The target is a peptidoglycan recognition protein family domain-containing protein from Streptomycetaceae: MWRPRLVLAVVCLPLAALMKWSSPAGDPGAASRAADPAGRPAAPRPYVVPRGVWGADEEMVREAPVRVDRVRAVFVHHTDHANGYDCADVPTMLRGLQRDHVLAEGWDDVGYNYVVDRCGTIYEGRGGDGVHAVRGAHTRGFNKQSVGIAALGTFDAGTYVPRAMLDAIAAVAAWQLTPGSDPHGRVRLTSTNDASRYPKGTTATFEVISGHRAGFETDCPGDALQAKLPAIRDEAERRRD

The starting design is a 68-residue minibinder: MKKFIEKVKGYSVRPIDSDKDKKLLEKQKKKFKEKFGEEELKELEKEVKEENLTDGELLFVIVMALME

Predicted structure:
């Protein structure tokens, strides 16, 4: 009879259910009530691939980064890369992004605070101590009180957005947003740049987690990723409670 | 190096017009010399000049070569 040979070796069979169950109650990240009472507002820090690991060129950095005091908003971007990349190639793509941002755009470093790939890996973008946010160059007029999170790829209408990517964006947002922020809430920000949607000195209301298009005349982060912002807000809220 | 010279022509490359840019160019030239030698840098600079490319485009070519 078939029993001892096959049945129990396939116990891992409900892979989808097991993968959805792969965050058992024992998972520290999923089960954490404010794991640090002194820092109670922040969700747990996700793993972030440091600049040294993806090979950022520190001698390309034109100016030391400026620390952000409070992260009041997250701006979600896409990078306009083709989506068919192998995740093993992402470090090379990030080095190219740093080059282009510095040499073509004239920025001090890569502009995004974090980049997320299609496998759900989170990369440190513009450098700092790996913990505290720094002022990026991602959303003209609104970089001073925000972090920019870029999805590596192009997410125009009808494009699939991997769940792992959405979860990673939410994890960074839940971690970096200032204590007491409501991921479903709104925040008032004042423009520092006439090139934004809002003249310099204008105060506008943003959703705490917004797409790039909220602050600048652009299609970024693409209609498919833009449409996922409610799901990102839900997941970020779940991680912060 | 010729492949990078042709490739850079497809980019909108900023001029070298600030002290930060000049320092960046000098740092990247030093790295290039360390990896490829001084004669290779001189040959690159000559070829960039012959192609009527700018120092900004030279910098971009140097960085592309270093990334390989």
């Amino acid at each position: 009879m078939w029993r001892p040979r096959l049945v129990l070796a396939v116990v891992c069979l409900p892979l989808a259910a097991l993968m959805k169950w792969s965050s058992p109650a024992g998972d520290p990240g999923a089960a954490s009530r404010a794991a640090d009472p002194a820092g109670r507002p922040a969700a747990p820090r996700p793993y972030v691939v440091p600049r040294g690991v993806w090979g950022a060129d520190e001698e390309m950095v034109r100016e030391a980064p400026v620390r952000v005091d409070r992260v009041r908003a997250v701006f979600v971007h896409h990078t306009d890369h083709a989506n068919g990349y192998d995740c093993a190639d992402v470090p090379t793509m990030l080095r190219g992004l740093q080059r282009d941002h510095v040499l073509a755009e004239g920025w001090d470093d890569v502009g995004y605070n974090y980049v997320v790939d299609r496998c759900g890996t989170i990369y440190e973008g513009r450098g700092g101590d790996g913990v505290h946010a720094v002022r990026g160059a991602h959303t003209r007029g609104f970089n001073k009180q925000s972090v920019g999170i870029a999805a590596l790829g192009t997410f125009d209408a009808g494009t699939y957005v991997p769940r792992a990517m959405l979860d990673a964006i939410a994890a960074v947002a839940a971690w970096q947003l200032t204590p007491g922020s409501d991921p479903h809430g709104r925040v008032r920000l004042t423009s520092t740049n006439d090139a934004s949607r809002y003249p310099k000195g204008t105060t506008a209301t943003f959703e705490v987690i917004s797409g790039h298009r909220a602050g600048f005349e652009t299609d970024c982060p693409g209609d498919a990723l833009q449409a996922k912002l409610p799901a990102i807000r839900d997941e970020a809220e779940r991680r912060r409670d | 190096m010729k492949k990078f010279i042709e490739k850079v022509k497809g980019y909108s490359v900023r001029p070298i017009d600030s002290d930060k840019d000049k320092k960046l160019l000098e740092k990247q030239k030093k790295k290039f010399k360390e990896k490829f030698g001084e004669e290779e840098l001189k040959e690159l600079e000559k070829e960039v000049k012959e192609e009527n490319l700018t120092d900004g485009e030279l910098l971009f070519v140097i960085v592309m070569a270093l990334m390989e």

The site spans target residues Asp57 to Glu63, rich in charges, and a helix bearing Arg95, Arg99 and Leu103, followed by a loop through Asp108. The binder's helix 2 faces the first stretch, while helix 4 and the loop after helix 1 meet the second. All structures and outcomes here are computed, not measured, so any effect on binding is a plausible prediction. Each variant is compared with the best design so far, called the template.

## Variant 1: positions 60 and 67

In binder helix 4, Phe60 rests against target Arg99 and Leu103, and Met67 against target Arg95 and Arg99. What do F60L and M67W do?

The variant is far inferior by the score, and the model cannot place it reliably. Lost aromatic surface or crowding by tryptophan could be responsible.

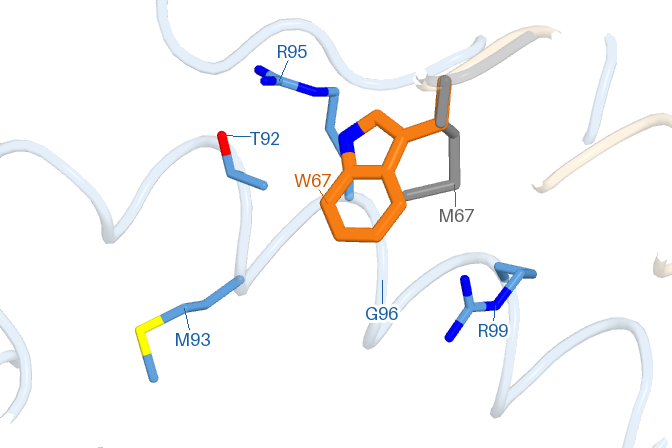
M67W is overlaid on the earlier pose near target Arg95 and Arg99, with the old side chain gray, the new one orange and target residues blue. Here and below, any dashes link polar atoms that lie close in one sampled model; some don't hold up in repeat predictions, and the text doesn't count them.

## Variant 2: positions 20 and 24

In binder helix 2, Lys20 touches target Arg62 and forms salt bridges with Glu63 and Asp108, while Leu24 touches target Met60. How do K20E and L24Y fare?

The pair is inferior by the score and leaves the pose uncertain. Glutamate probably repels the two acids, though tyrosine may contribute.

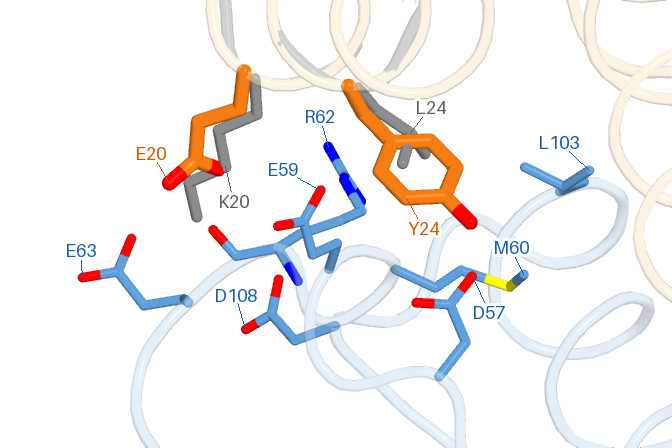
K20E and L24Y are overlaid near target Met60, Arg62, Glu63 and Asp108.

## Variant 3: position 31

Farther along helix 2, binder Lys31 pairs with target Asp57. What follows from K31T?

This variant is inferior by the score. Short, neutral threonine makes no lasting contact, so the lost salt bridge is the likely cost.

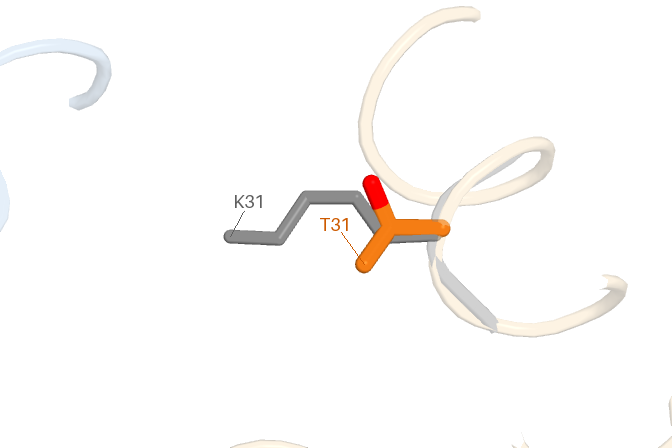
K31T is shown with no target residue close enough to draw.

## Variant 4: position 12

Ser12, in the binder's loop, grazes target Ala104. Does S12K matter?

It is superior by the score and becomes the template. Lysine also only grazes Ala104, while binder Lys31 gains contact with target Glu59. The contacts offer little explanation, though positive charge may suit the nearby target Glu105.

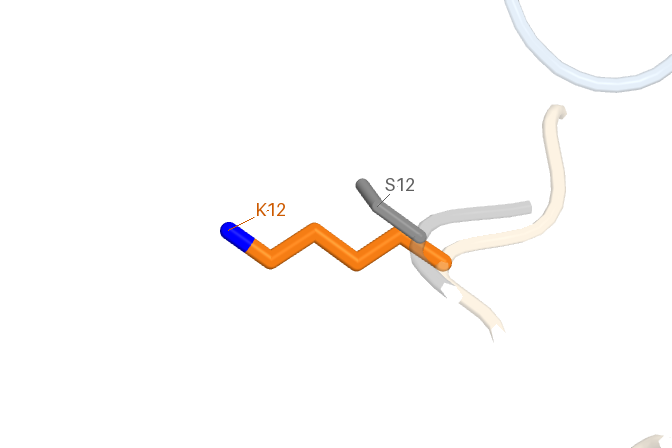
S12K is shown without any target residue in drawing range.

## Variant 5: positions 60 and 67

Binder Phe60 and Met67 flank target Arg99, also touching Leu103 and Arg95 respectively. What happens with F60Y and M67E?

By the score, the result is inferior. Tyrosine keeps its packing and hydrogen-bonds to target Asp100; glutamate pairs with Arg99 but leaves Arg95. The new bonds may not repay the cost of removing polar groups from water.

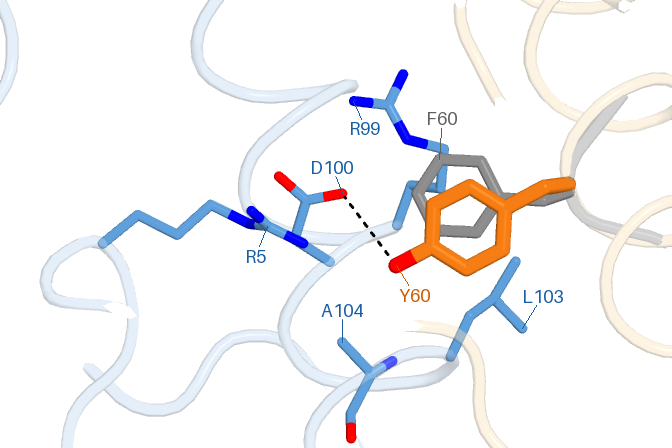
F60Y appears among target Arg99, Asp100 and Leu103.

## Variant 6: position 20

Binder Lys20 bridges target Glu63 and Asp108, close to the like-charged Arg62. What does K20E do alone?

It is far inferior by the score, with no dependable placement. The two acids apparently outweigh any attraction that Arg62 offers a glutamate.

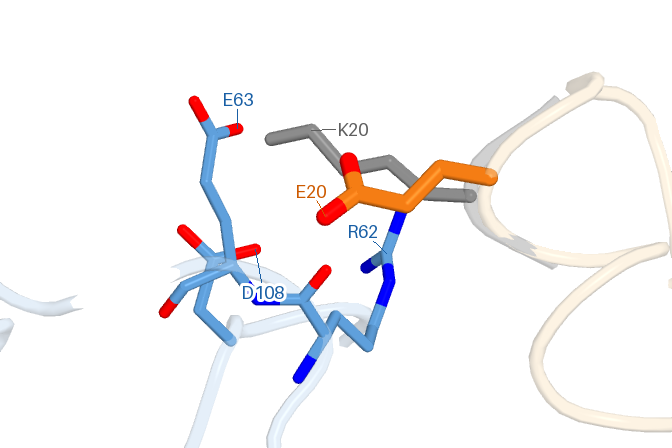
K20E is overlaid near target Arg62, Glu63 and Asp108.

## Variant 7: positions 60 and 67

Binder Phe60 covers target Arg99 and Leu103, and Met67 lies along target Arg95 and Arg99. How do F60V and M67L compare?

They are inferior by the score, despite new hydrogen bonds from the binder's loop. Leucine still touches both arginines, but valine scarcely reaches Leu103, making the lost ring the likelier cause.

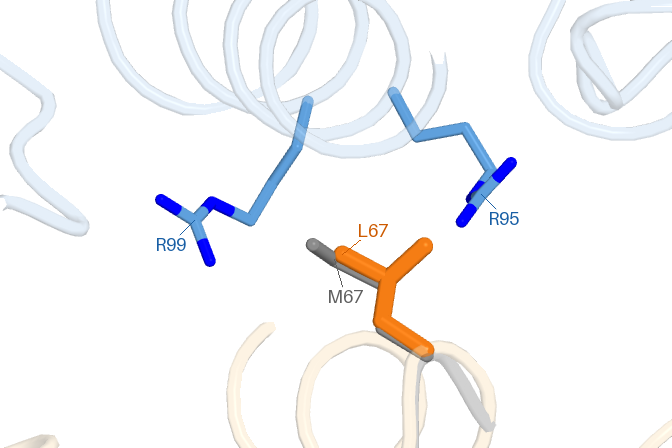
M67L appears beside target Arg95 and Arg99.

## Variant 8: position 20

What does K20R do, given binder Lys20's salt bridges to target Glu63 and Asp108?

Although the charge is unchanged, the variant is far inferior by the score. Arginine keeps Glu63 and bonds to the backbone of target Arg62, but loses Asp108. Lysine's compact tip may fit better between the acids.

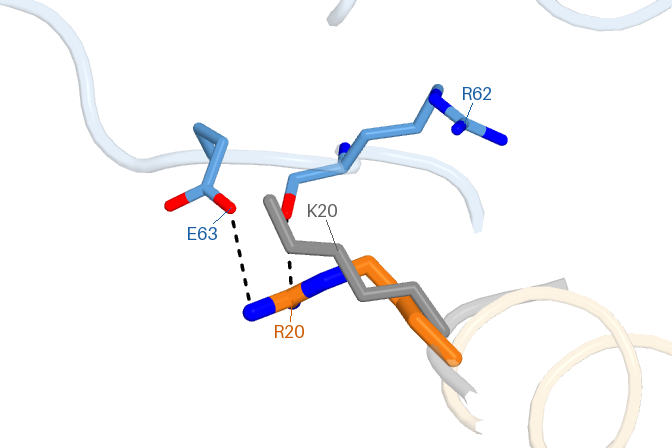
K20R appears beside target Arg62 and Glu63.

## Variant 9: positions 21 and 24

In helix 2, binder Asp21 pairs with target Arg62, and Leu24 now touches target Met60 and Arg62. What comes of D21E with L24I?

The combination is far inferior by the score. Glutamate keeps the salt bridge, but isoleucine touches only Met60, and binder Lys20 loses target Arg62 and Asp108. Small changes in shape seem to unsettle the neighboring charge network.

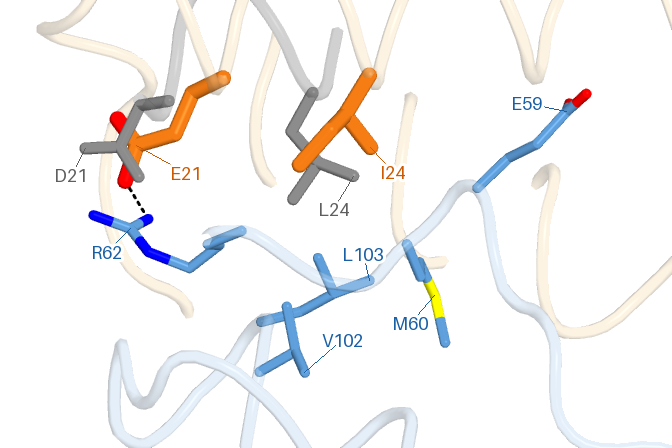
D21E and L24I appear near target Met60 and Arg62.

## Variant 10: positions 21 and 24

Binder Asp21 and Leu24 both contact target Arg62, with Leu24 also on Met60. What about D21E with L24F?

By the score, this too is far inferior. Glutamate still pairs with Arg62, phenylalanine meets target Glu59 and Met60, and binder Arg14 loses target Ala104 and Glu105. Both variants share D21E and lose position 24's contact with Arg62, so either could be responsible.

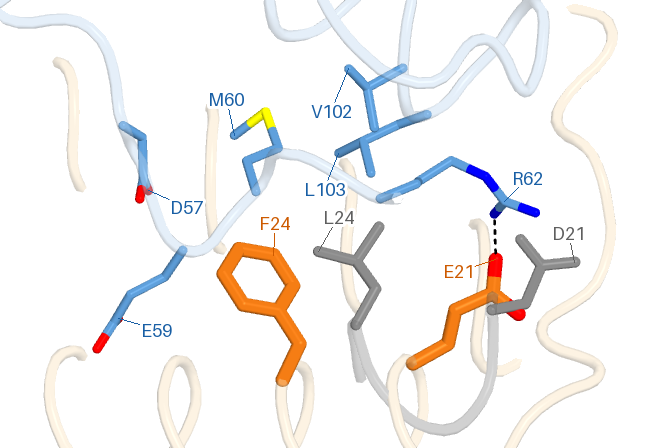
D21E and L24F appear near target Glu59, Met60 and Arg62.

## Variant 11: positions 10 and 27

Gly10 in binder helix 1 has no stable contact, and Lys27 in helix 2 brushes target Glu59. What do G10H and K27R bring?

The variant is superior by the score, and both edits carry forward. Histidine touches target Trp2. Arginine forms a salt bridge with Glu59 and hydrogen bonds to the backbone of target Glu59 and Val61, plausibly helped by its broad tip with several donors.

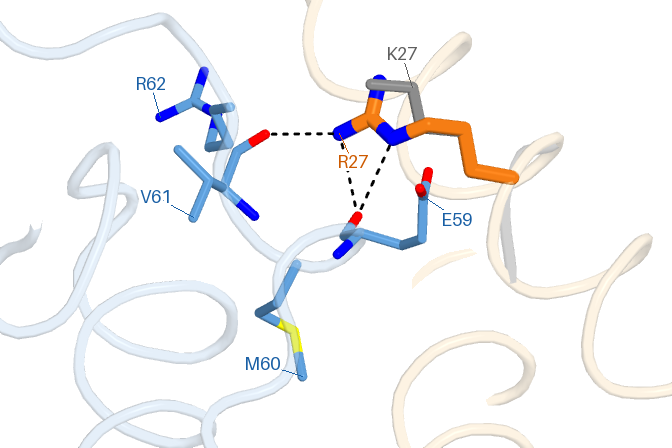
K27R appears beside target Glu59, Met60, Val61 and Arg62.

## Variant 12: position 10

Binder His10 lies against target Trp2. What does the reversal H10G change?

The two are about level by the score, so the template keeps His10. The Trp2 contact disappears at little cost, which points to K27R as the source of the preceding gain.

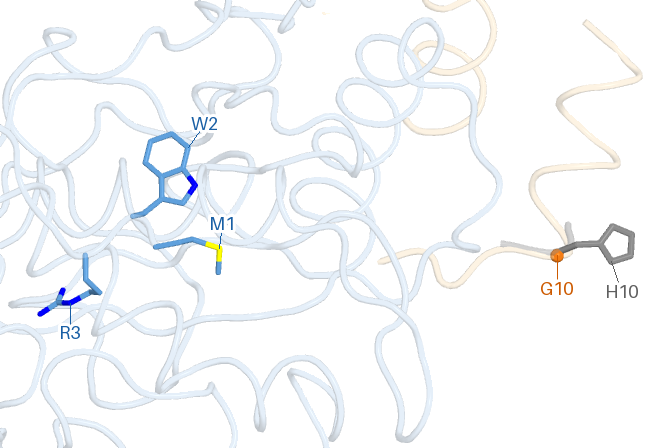
H10G appears near target Met1, Trp2 and Arg3.

## Variant 13: positions 7 and 28

Lys7 in binder helix 1 makes no regular contact, while Gln28 in helix 2 hydrogen-bonds to target Asp57 and the Glu59 backbone. How do K7W and Q28N fare?

They are far inferior by the score, and the binder's position becomes uncertain. Asparagine may be too short for those bonds, but tryptophan's effect cannot be separated.

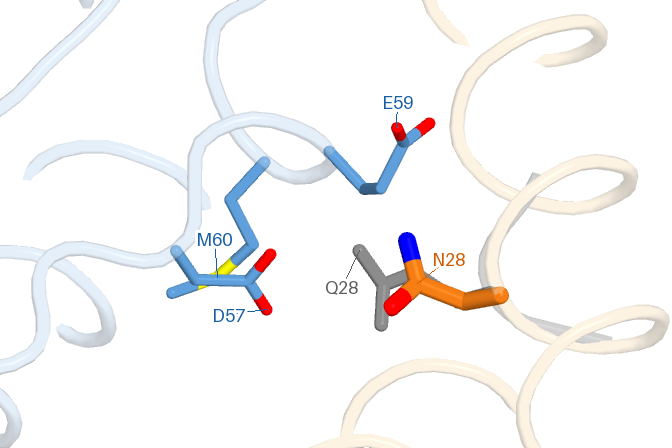
Q28N appears near target Asp57, Glu59 and Met60.

## Variant 14: positions 27 and 28

Binder Arg27 and Gln28 both bond to the target backbone at Glu59, besides contacting the side chains of Glu59 and Asp57 respectively. What follows from R27K with Q28Y?

The outcome is far inferior by the score. Lysine pairs with both acids, and tyrosine bonds to Asp57 and touches target Met60. However, neither holds the backbone, and the binder's loop loses contacts with target Ala104 and Glu105; these losses together may explain the drop.

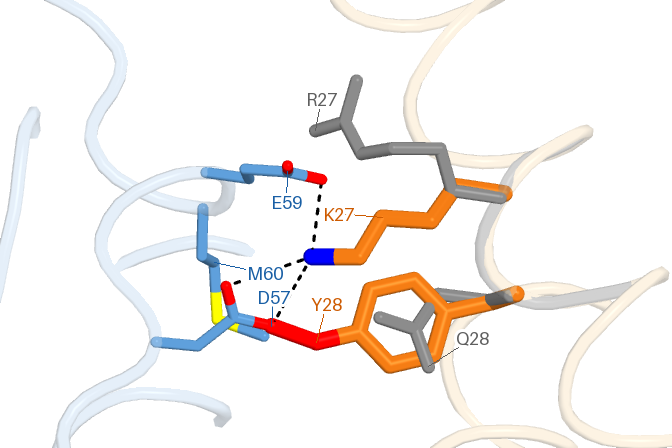
R27K and Q28Y appear near target Asp57, Glu59 and Met60.

## Variant 15: positions 14 and 31

Arg14 in the binder's loop lies along target Leu103 to Gly106, near the like-charged Arg62. Binder Lys31 pairs with target Asp57 and touches Glu59. What do R14H and K31R do?

Superior by the score, this variant becomes the template. Histidine keeps the backbone hydrogen bond to Leu103 and most of the packing, while arginine preserves Lys31's contacts. Binder Gln28 loses its Asp57 bond. Relief of repulsion from Arg62 is a plausible reason for the gain, but neither edit is tested alone.

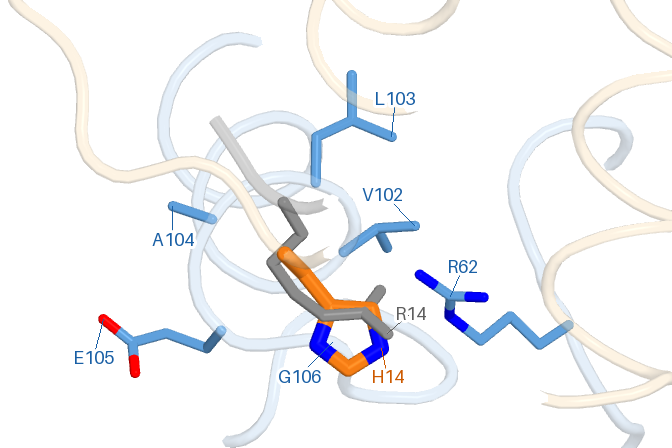
R14H appears near target Arg62 and Leu103 to Gly106.

## Variant 16: position 27

Binder Arg27 pairs with target Glu59 and bonds to the backbone of Glu59 and Val61. What does R27K do alone?

It is roughly equal by the score, and Arg27 stays. Lysine loses the backbone bonds but keeps a salt bridge that the starting lysine lacked, so engaging Glu59 may be what counts. This also casts suspicion on Q28Y in variant 14, though the templates differ.

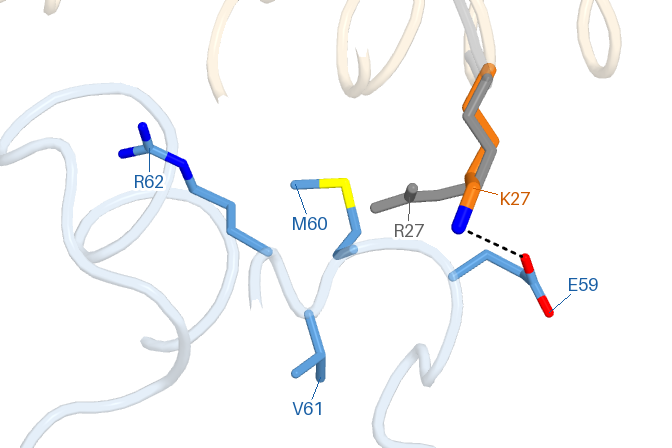
R27K appears beside target Glu59, Met60, Val61 and Arg62.

## What the target wants

The best design is variant 15, carrying G10H, S12K, R14H, K27R and K31R. It is far superior to the start by the score, with a confidently predicted interface: MKKFIEKVKHYKVHPIDSDKDKKLLERQKKRFKEKFGEEELKELEKEVKEENLTDGELLFVIVMALME

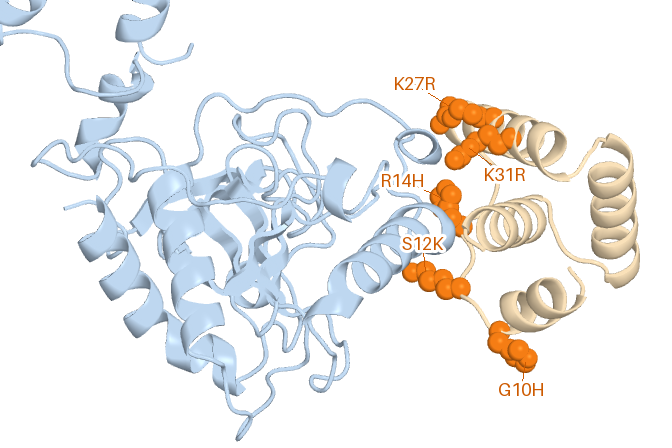
The final complex shows the target in pale blue, the binder in pale orange and the changed side chains as orange spheres.

The predictions favor positive binder residues facing the target's acids: lysine specifically at 20 for Glu63 and Asp108, arginine or lysine at 27 for Glu59 and at 31 for Asp57, and lysine at 12 for Glu105. They favor keeping binder Asp21 and Leu24 around target Arg62 and Met60, Gln28 at the target backbone, and histidine at 14, in combination with Arg31. Position 10 matters little.

In helix 4, they favor a nonpolar face of Leu59, Phe60, Val63 and Met67 over target Leu103, Met60 and the stems of Arg95 and Arg99, although Leu59 and Val63 are never varied. They disfavor glutamate or arginine at 20, threonine at 31, and every paired replacement tried at 21 and 24 or at 60 and 67, even those that add polar bonds.